The target is a winged helix-turn-helix domain-containing protein from Desulfarculaceae, possibly just one domain of it.

Target sequence: MQDTERKEALKRLKQERKEAIKVNAALANQQKKDLGRIKERLAQGPATTLEVAQDLGMPPKEALWYLAAMRKYGMVMEAAKSGDYFTYELVPQDSAAC

Starting binder sequence: SEELEELLGLYSEEEIEAIKELMELFEEIEVRFKKLLKKAKGKKGKYLKIYMRVFYEIKSEFESDVKNGQFTLEIKEEVLVSLEELQRFLRRF

Folding the sequences together gives this model.
């Protein structure tokens, strides 16, 4: 009885997980929009993670992740600290390599 | 422990290894946060507490994902990116 109920619960979780793994591309489109918003904000000047989150109205953990990913892939870099806290700034675009 | 064993049965061997790796990293970063917070004063302490709150939100979401069978290797990479950035922050704090 209890063993059967646990097995049914576990089976239900496996089904839900299988369906969740097939998450569509909508998340990628939102990430592109968010990246664009962050680039636009940093074009106005350097910002901390918390400033980006506040200015764009996004959760701080999302801003942290975006900035970390952007830094890892060379889109932003660490700038001079704002007091005791470091800021991010855009890496200059190389398309005008005059 | 029996609940944990049944939940881990939802995951591949590679996913289980990733979960263990992340659990170790979460513990390491948490220790570092607590150590720095004991020494931090004034504005540094306030700023550190804000980042520590973000860390716990990431940890809570990870634990929920694992418990609900939602953890994937894609989530591992996402979490690692965030945690590595927090480590960089703490290293320079």
């Amino acid at each position: 009885m209890q063993d059967t109920e646990r097995k049914e619960a576990l089976k239900r979780l496996k089904q839900e997980r299988k369906e969740a793994i097939k998450v569509n591309a909508a998340l990628a489109n939102q990430q592109k929009k968010d990246l664009g918003r962050i680039k636009e904000r940093l074009a106005q000047g350097p910002a901390t993670t918390l400033e980006v989150a506040q200015d764009l109205g996004m959760p701080p953990k999302e801003a942290l992740w975006y900035l970390a990913a952007m830094r890892k892939y060379g889109m932003v870099m660490e700038a001079a600290k704002s007091g005791d806290y470091f800021t991010y700034e855009l890496v200059p675009q190389d398309s005008a390599a005059c | 422990s029996e609940e944990l064993e049944e939940l881990l049965g939802l995951y591949s061997e590679e996913e289980i290894e990733a979960i263990k790796e992340l659990m170790e990293l979460f513990e390491e970063i948490e220790v570092r946060f607590k150590k720095l917070l004991k020494k931090a004063k004034g504005k540094k302490g306030k700023y550190l507490k804000i980042y520590m709150r973000v860390f716990y939100e990431i940890k809570s979401e990870f634990e929920s994902d694992v418990k609900n069978g939602q953890f994937t290797l894609e989530i591992k990479e996402e979490v690692l990116v965030s945690l590595e950035e927090l480590q960089r922050f703490l290293r320079r704090f």

All structures and effects on binding described here are computational predictions, not laboratory measurements.

## Round 1

Problem: With the starting binder as the template, what do Y47->P and E57->K do in its helix 3?

Solution: The modelled interface holds steady. Y47 rests against the target's L50 and Y85, while proline keeps only Y85. Binder Y51 also trades L50 for Y85. K57 lies against the target's K61, which E57 only grazes. These shifts bring no net gain, so the template stays.

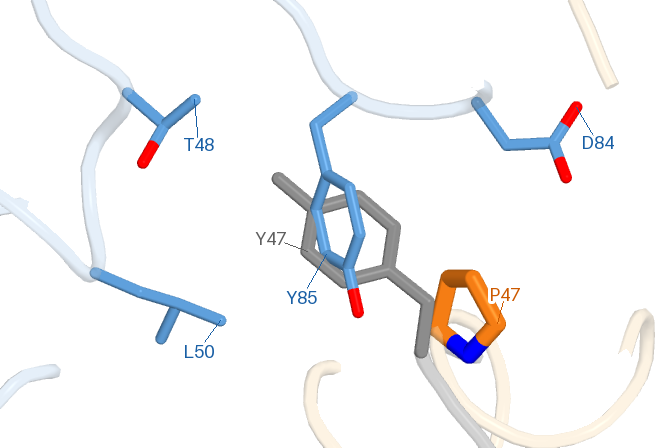
Y47->P near target L50 and Y85, with the old side chain gray, the new one orange and target residues blue. Throughout, dashed lines are the polar contacts of just the one model drawn; only those that persist from model to model count as bonds in the text.

## Round 2

Problem: How does E85->T, in the binder's helix 4, fare?

Solution: The modelled interface deteriorates sharply. E85 packs against the target's L64, A68 and Y88, forms a salt bridge with its R71 and hydrogen-bonds to Y88. The variant cannot be placed reliably, probably because short, uncharged threonine cannot do all these jobs.

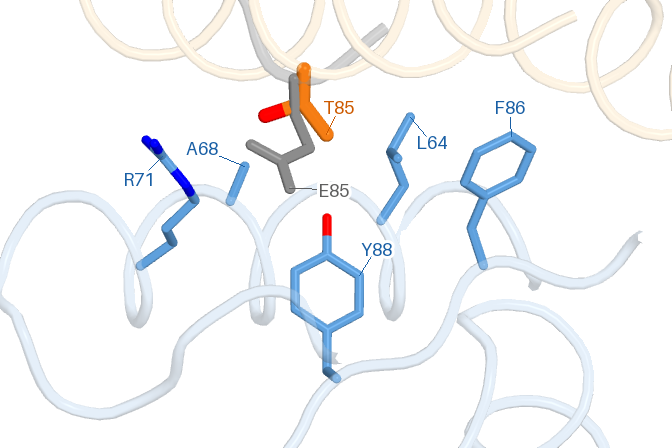
E85->T amid target L64, A68, R71 and Y88.

## Round 3

Problem: What follows from F89->L in helix 4?

Solution: By the model, binding is about as likely as before. Leucine takes over phenylalanine's contact with the target's F86, suggesting that this hydrophobic spot needs no aromatic partner. The template keeps F89.

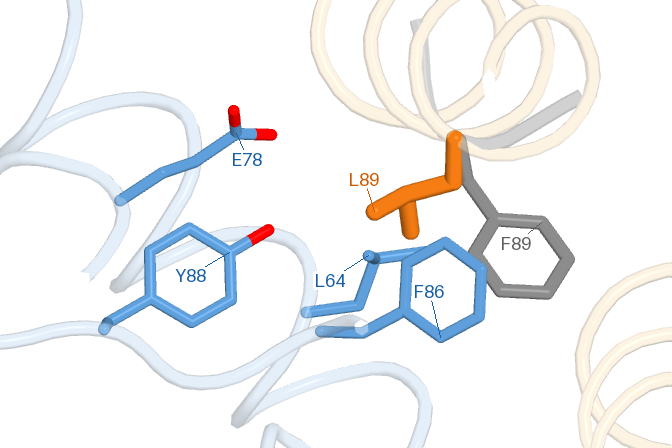
F89->L beside target F86 and Y88.

## Round 4

Problem: What happens when Y51->N in helix 3 accompanies F71->W in a loop?

Solution: The binder is far less likely to bind, by the model, and its placement becomes uncertain. In the template, Y51 covers the target's L50, while F71 just brushes its R17. Small, polar asparagine may cover leucine poorly, but the bulkier tryptophan could also be responsible.

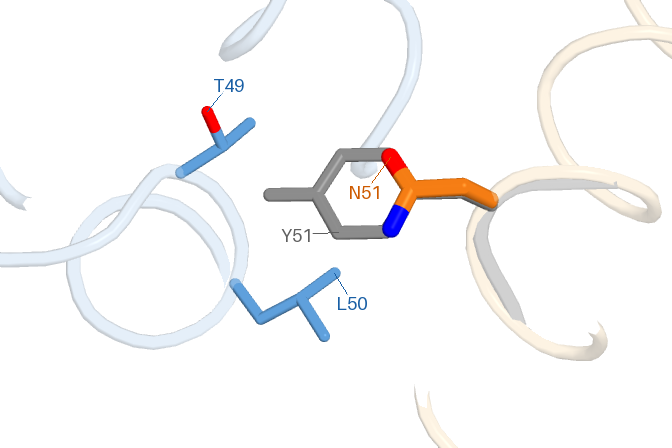
Y51->N near target T49 and L50, overlaid on the template's pose.

## Round 5

Problem: Does Y47->L on its own make a difference?

Solution: The modelled interface is essentially unchanged. Like proline, leucine keeps the target's Y85 and lets go of its L50. Binder L10 and T72 pick up target L13 and I21, respectively, without net benefit.

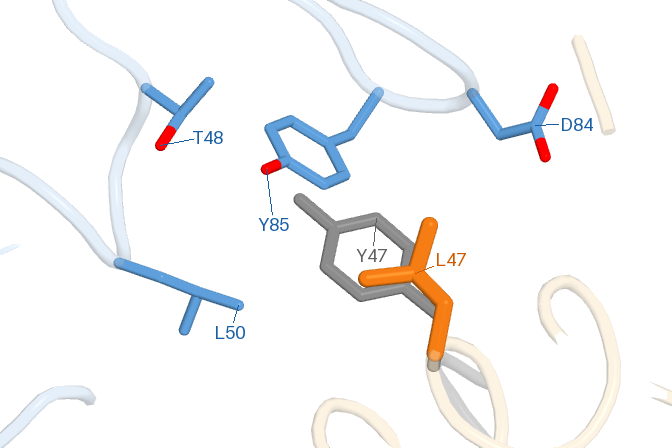
Y47->L near target L50 and Y85.

## Round 6

Problem: What is the effect of E57->Y in helix 3?

Solution: The modelled interface deteriorates, and no dependable pose emerges. E57 only skims the target's K61, so lost contacts explain little. Since lysine is tolerated here in round 1, a rigid ring may fit worse than a flexible, charged chain.

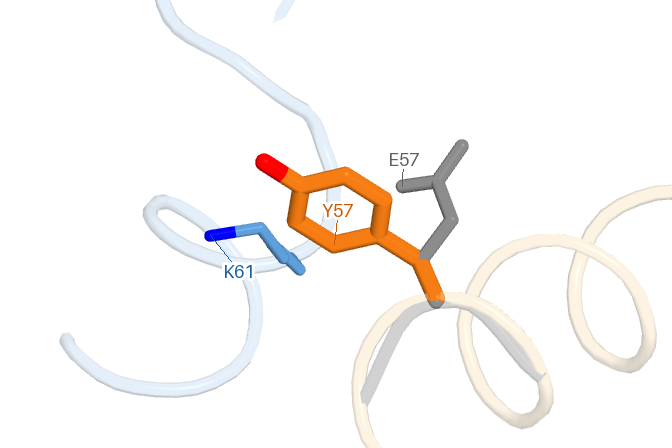
E57->Y beside target K61, overlaid on the template's pose.

## Round 7

Problem: One helical turn along, what does E61->L do?

Solution: By the model, binding becomes much less likely. The binder's E61 forms a salt bridge with the target's K61. Leucine cannot pair with that charge, which plausibly explains why the binder no longer settles convincingly.

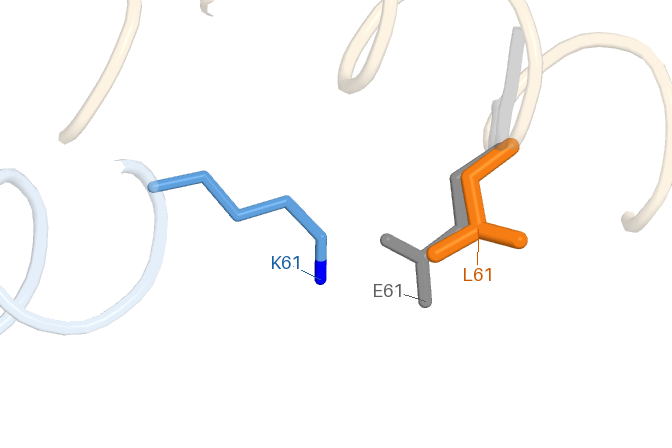
E61->L beside target K61, overlaid on the template's pose.

## Round 8

Problem: How do L86->M and R88->D fare together in helix 4?

Solution: The modelled interface deteriorates badly, leaving no trustworthy pose. L86 sits against the target's L64. R88 lies along the target's R71, despite their like charges, and forms a salt bridge with its E78. Aspartate might repel E78, and methionine might fit L64 less well, but the two effects cannot be separated.

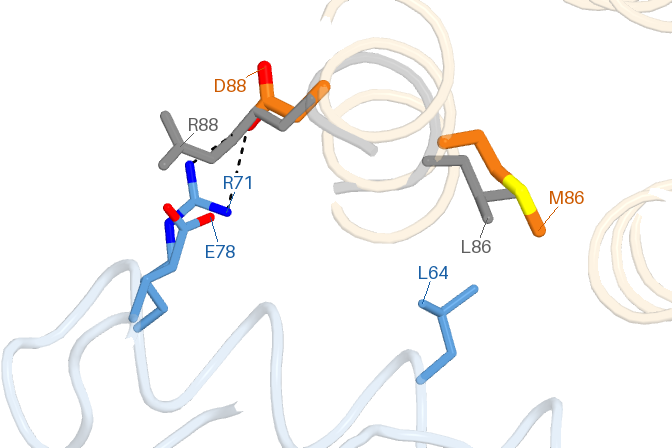
R88->D and L86->M near target L64, R71 and E78.

## Round 9

Problem: What comes of G9->Q in helix 1 with K44->R in helix 3?

Solution: The modelled interface improves, and this variant becomes the template. K44 hardly reaches the target's Y85, whereas R44 lies against its D84, an acidic neighbour suited to arginine. Position 9 makes no lasting contact either way, though glutamine favors a helix more than glycine does. Either replacement could contribute.

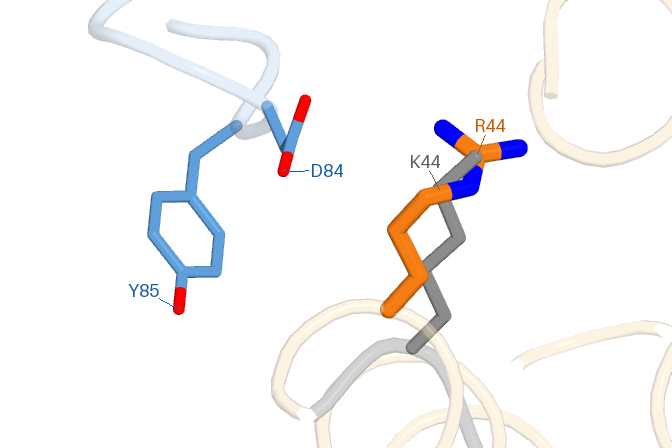
K44->R beside target D84 and Y85.

## Round 10

Problem: How does the template respond to L10->N in helix 1 plus L86->R?

Solution: It is much less likely to bind, by the model, and has no clear docking position. The binder's L10 and L86 rest on the target's L10 and L64, respectively. Both replacements put polar groups against leucines, a likely mismatch, though their shares are unknown.

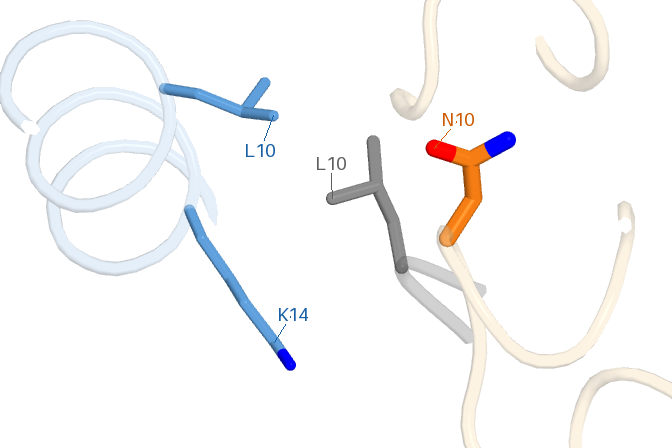
L10->N near target L10 and K14, overlaid on the template's pose.

## Round 11

Problem: What does F89->I do in helix 4?

Solution: The modelled interface improves greatly, making this the new template. Isoleucine keeps the contact with the target's F86. Binder E85 gains packing against target Y88, and binder F93 against target Y85, while binder V81 leaves target W65 and binder E84 loses its salt bridge with target K72.

Leucine brings no such gain on the earlier template, so smaller size alone seems insufficient. Isoleucine's branching near the backbone may seat the helix better.

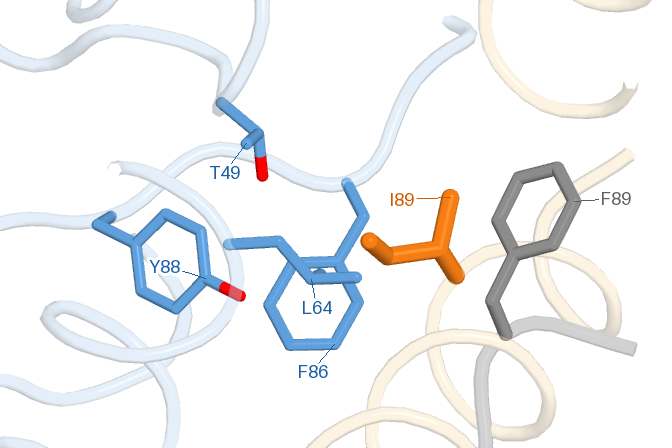
F89->I among target T49, L64, F86 and Y88.

## Round 12

Problem: What is the result of Y47->N?

Solution: The modelled interface neither improves nor deteriorates appreciably, and the template stays. Asparagine retains tyrosine's contact with the target's L50 but drops its Y85. With proline and leucine also tolerated, position 47 appears undemanding.

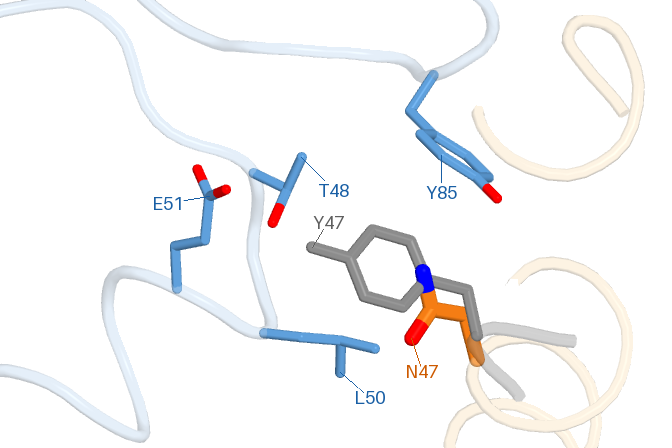
Y47->N near target L50 and Y85.

## Round 13

Problem: What happens with L86->Y and, at the binder's tail, F93->Y?

Solution: Binding is far less likely, by the model. Y86 still meets the target's L64, but the pose moves. Y93 gives up phenylalanine's packing against target Y85 and only grazes target D84. Binder Y51 and E85 lose target L50 and L64, respectively, and new contacts elsewhere do not compensate. Crowding at 86 is a plausible cause, although the hydroxyl added at 93 may also matter.

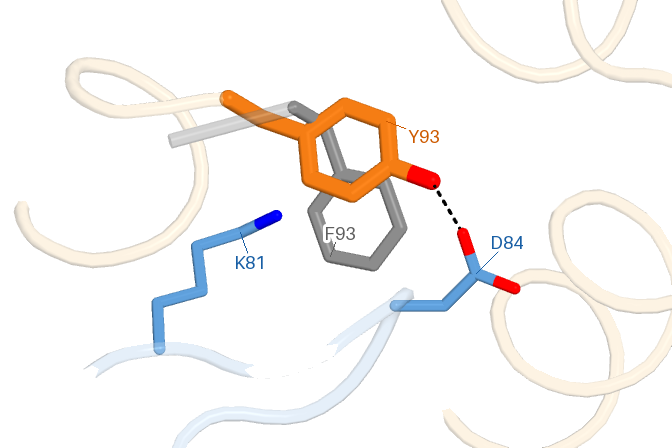
F93->Y near target K81 and D84, with the old binder overlaid on the new pose.

## Round 14

Problem: Does L10->I in helix 1 alter anything?

Solution: The modelled interface stays much the same. In this template, position 10 has no consistent target contact with either side chain, which probably explains the indifference.

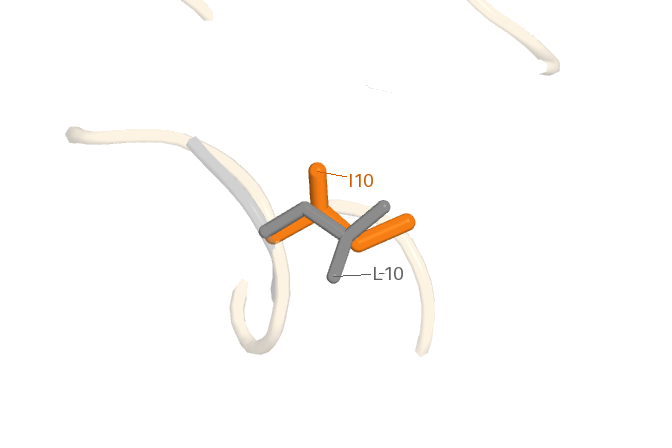
L10->I, with no target residue close enough to draw.

## Round 15

Problem: How does N68->T in helix 3 fare?

Solution: The binder is about equally likely to bind, by the model. N68 has no stable partner on the target, and threonine only brushes target L13, apparently too lightly to matter.

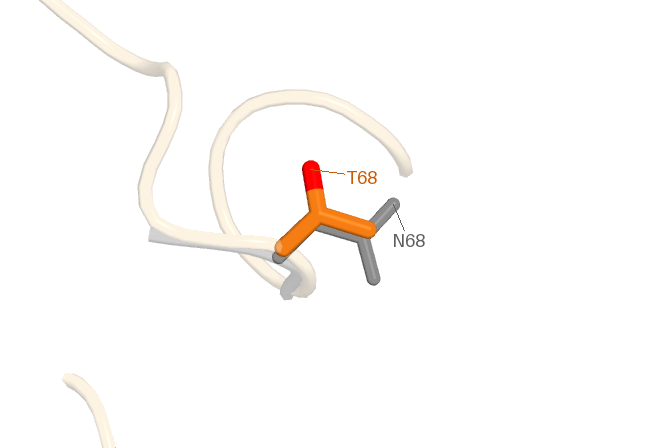
N68->T, with no target residue near enough to show.

## Round 16

Problem: What do V54->I in helix 3 and E78->R in helix 4 do together?

Solution: The modelled interface comes out about level, so neither is kept. V54 contacts the target's P60 and K61, and isoleucine adds its L64. R78 lies against the target's W65, which the binder's E78 scarcely reaches. However, binder Y47 and Y51 both lose target L50, possibly cancelling the gains.

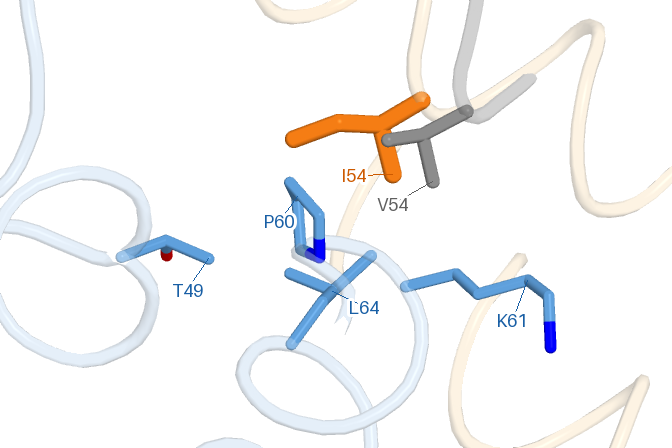
V54->I among target T49, P60, K61 and L64.

## Round 17

Problem: What about V54->S alone?

Solution: The modelled interface deteriorates severely. Serine keeps the target's K61 but loses its P60, and contacts gained by binder E6, L10 and E57 do not make up for it. Since valine and isoleucine both reach P60, this site seems to need hydrophobic bulk.

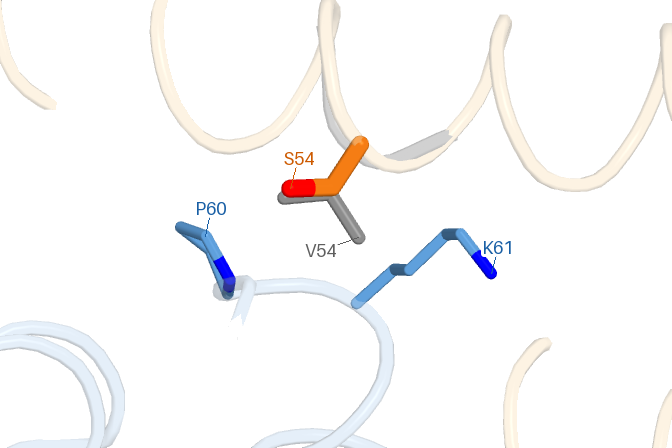
V54->S beside target P60 and K61, with the old binder overlaid on the new pose.

## Round 18

Problem: What follows from R44->Y with E77->P in helix 4?

Solution: By the model, the binder is less likely to bind. In the template, R44 makes a backbone hydrogen bond with the target's Y85, whereas Y44 simply packs there. Proline removes E77's salt bridge with the target's K72 and may distort the helix. Either replacement could account for the decline.

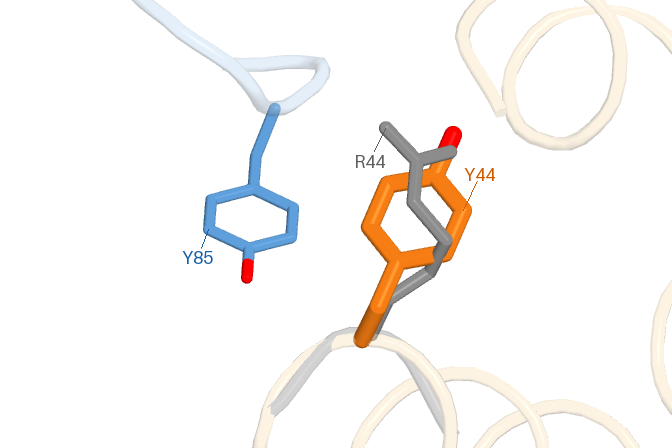
R44->Y beside target Y85, with the old binder overlaid on the new pose.

## What the predictions favor

The best design is the template from round 11, carrying G9->Q, K44->R and F89->I. By the model, it is far more likely to bind than the starting binder.

Final binder sequence: SEELEELLQLYSEEEIEAIKELMELFEEIEVRFKKLLKKAKGKRGKYLKIYMRVFYEIKSEFESDVKNGQFTLEIKEEVLVSLEELQRILRRF

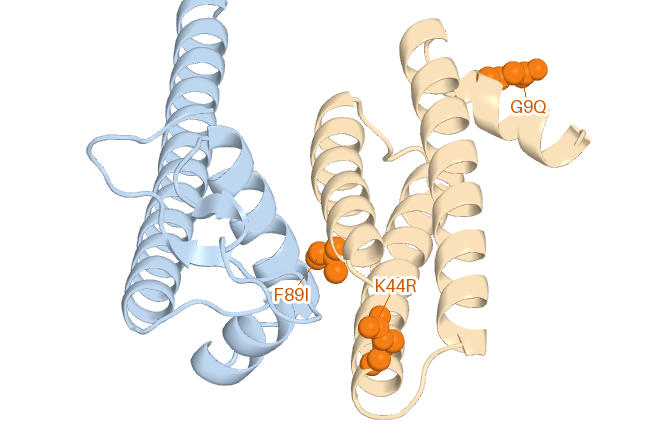
The final complex, with the target pale blue, the binder pale orange and side chains that differ from the start as orange spheres.

The predictions favor an interface carried by the binder's helices 3 and 4. Single replacements give the clearest evidence: glutamate at 85 for target R71 and Y88, glutamate at 61 for target K61, a branched hydrophobic residue at 54 for target P60, and isoleucine at 89 for target F86.

Paired replacements lend weaker support to binder L86 against target L64, Y51 against target L50, R44 and F93 beside target Y85, R88 along target R71, and E77 opposite target K72. Binder positions 47 and 68 appear forgiving, and position 10 accepts isoleucine.

The predictions argue against removing the charge at binder 61 or 85, shrinking 54 to serine or placing tyrosine at 57. Replacing L86 also looks risky, since every variant that does so fares far worse in the model, though always alongside a second replacement.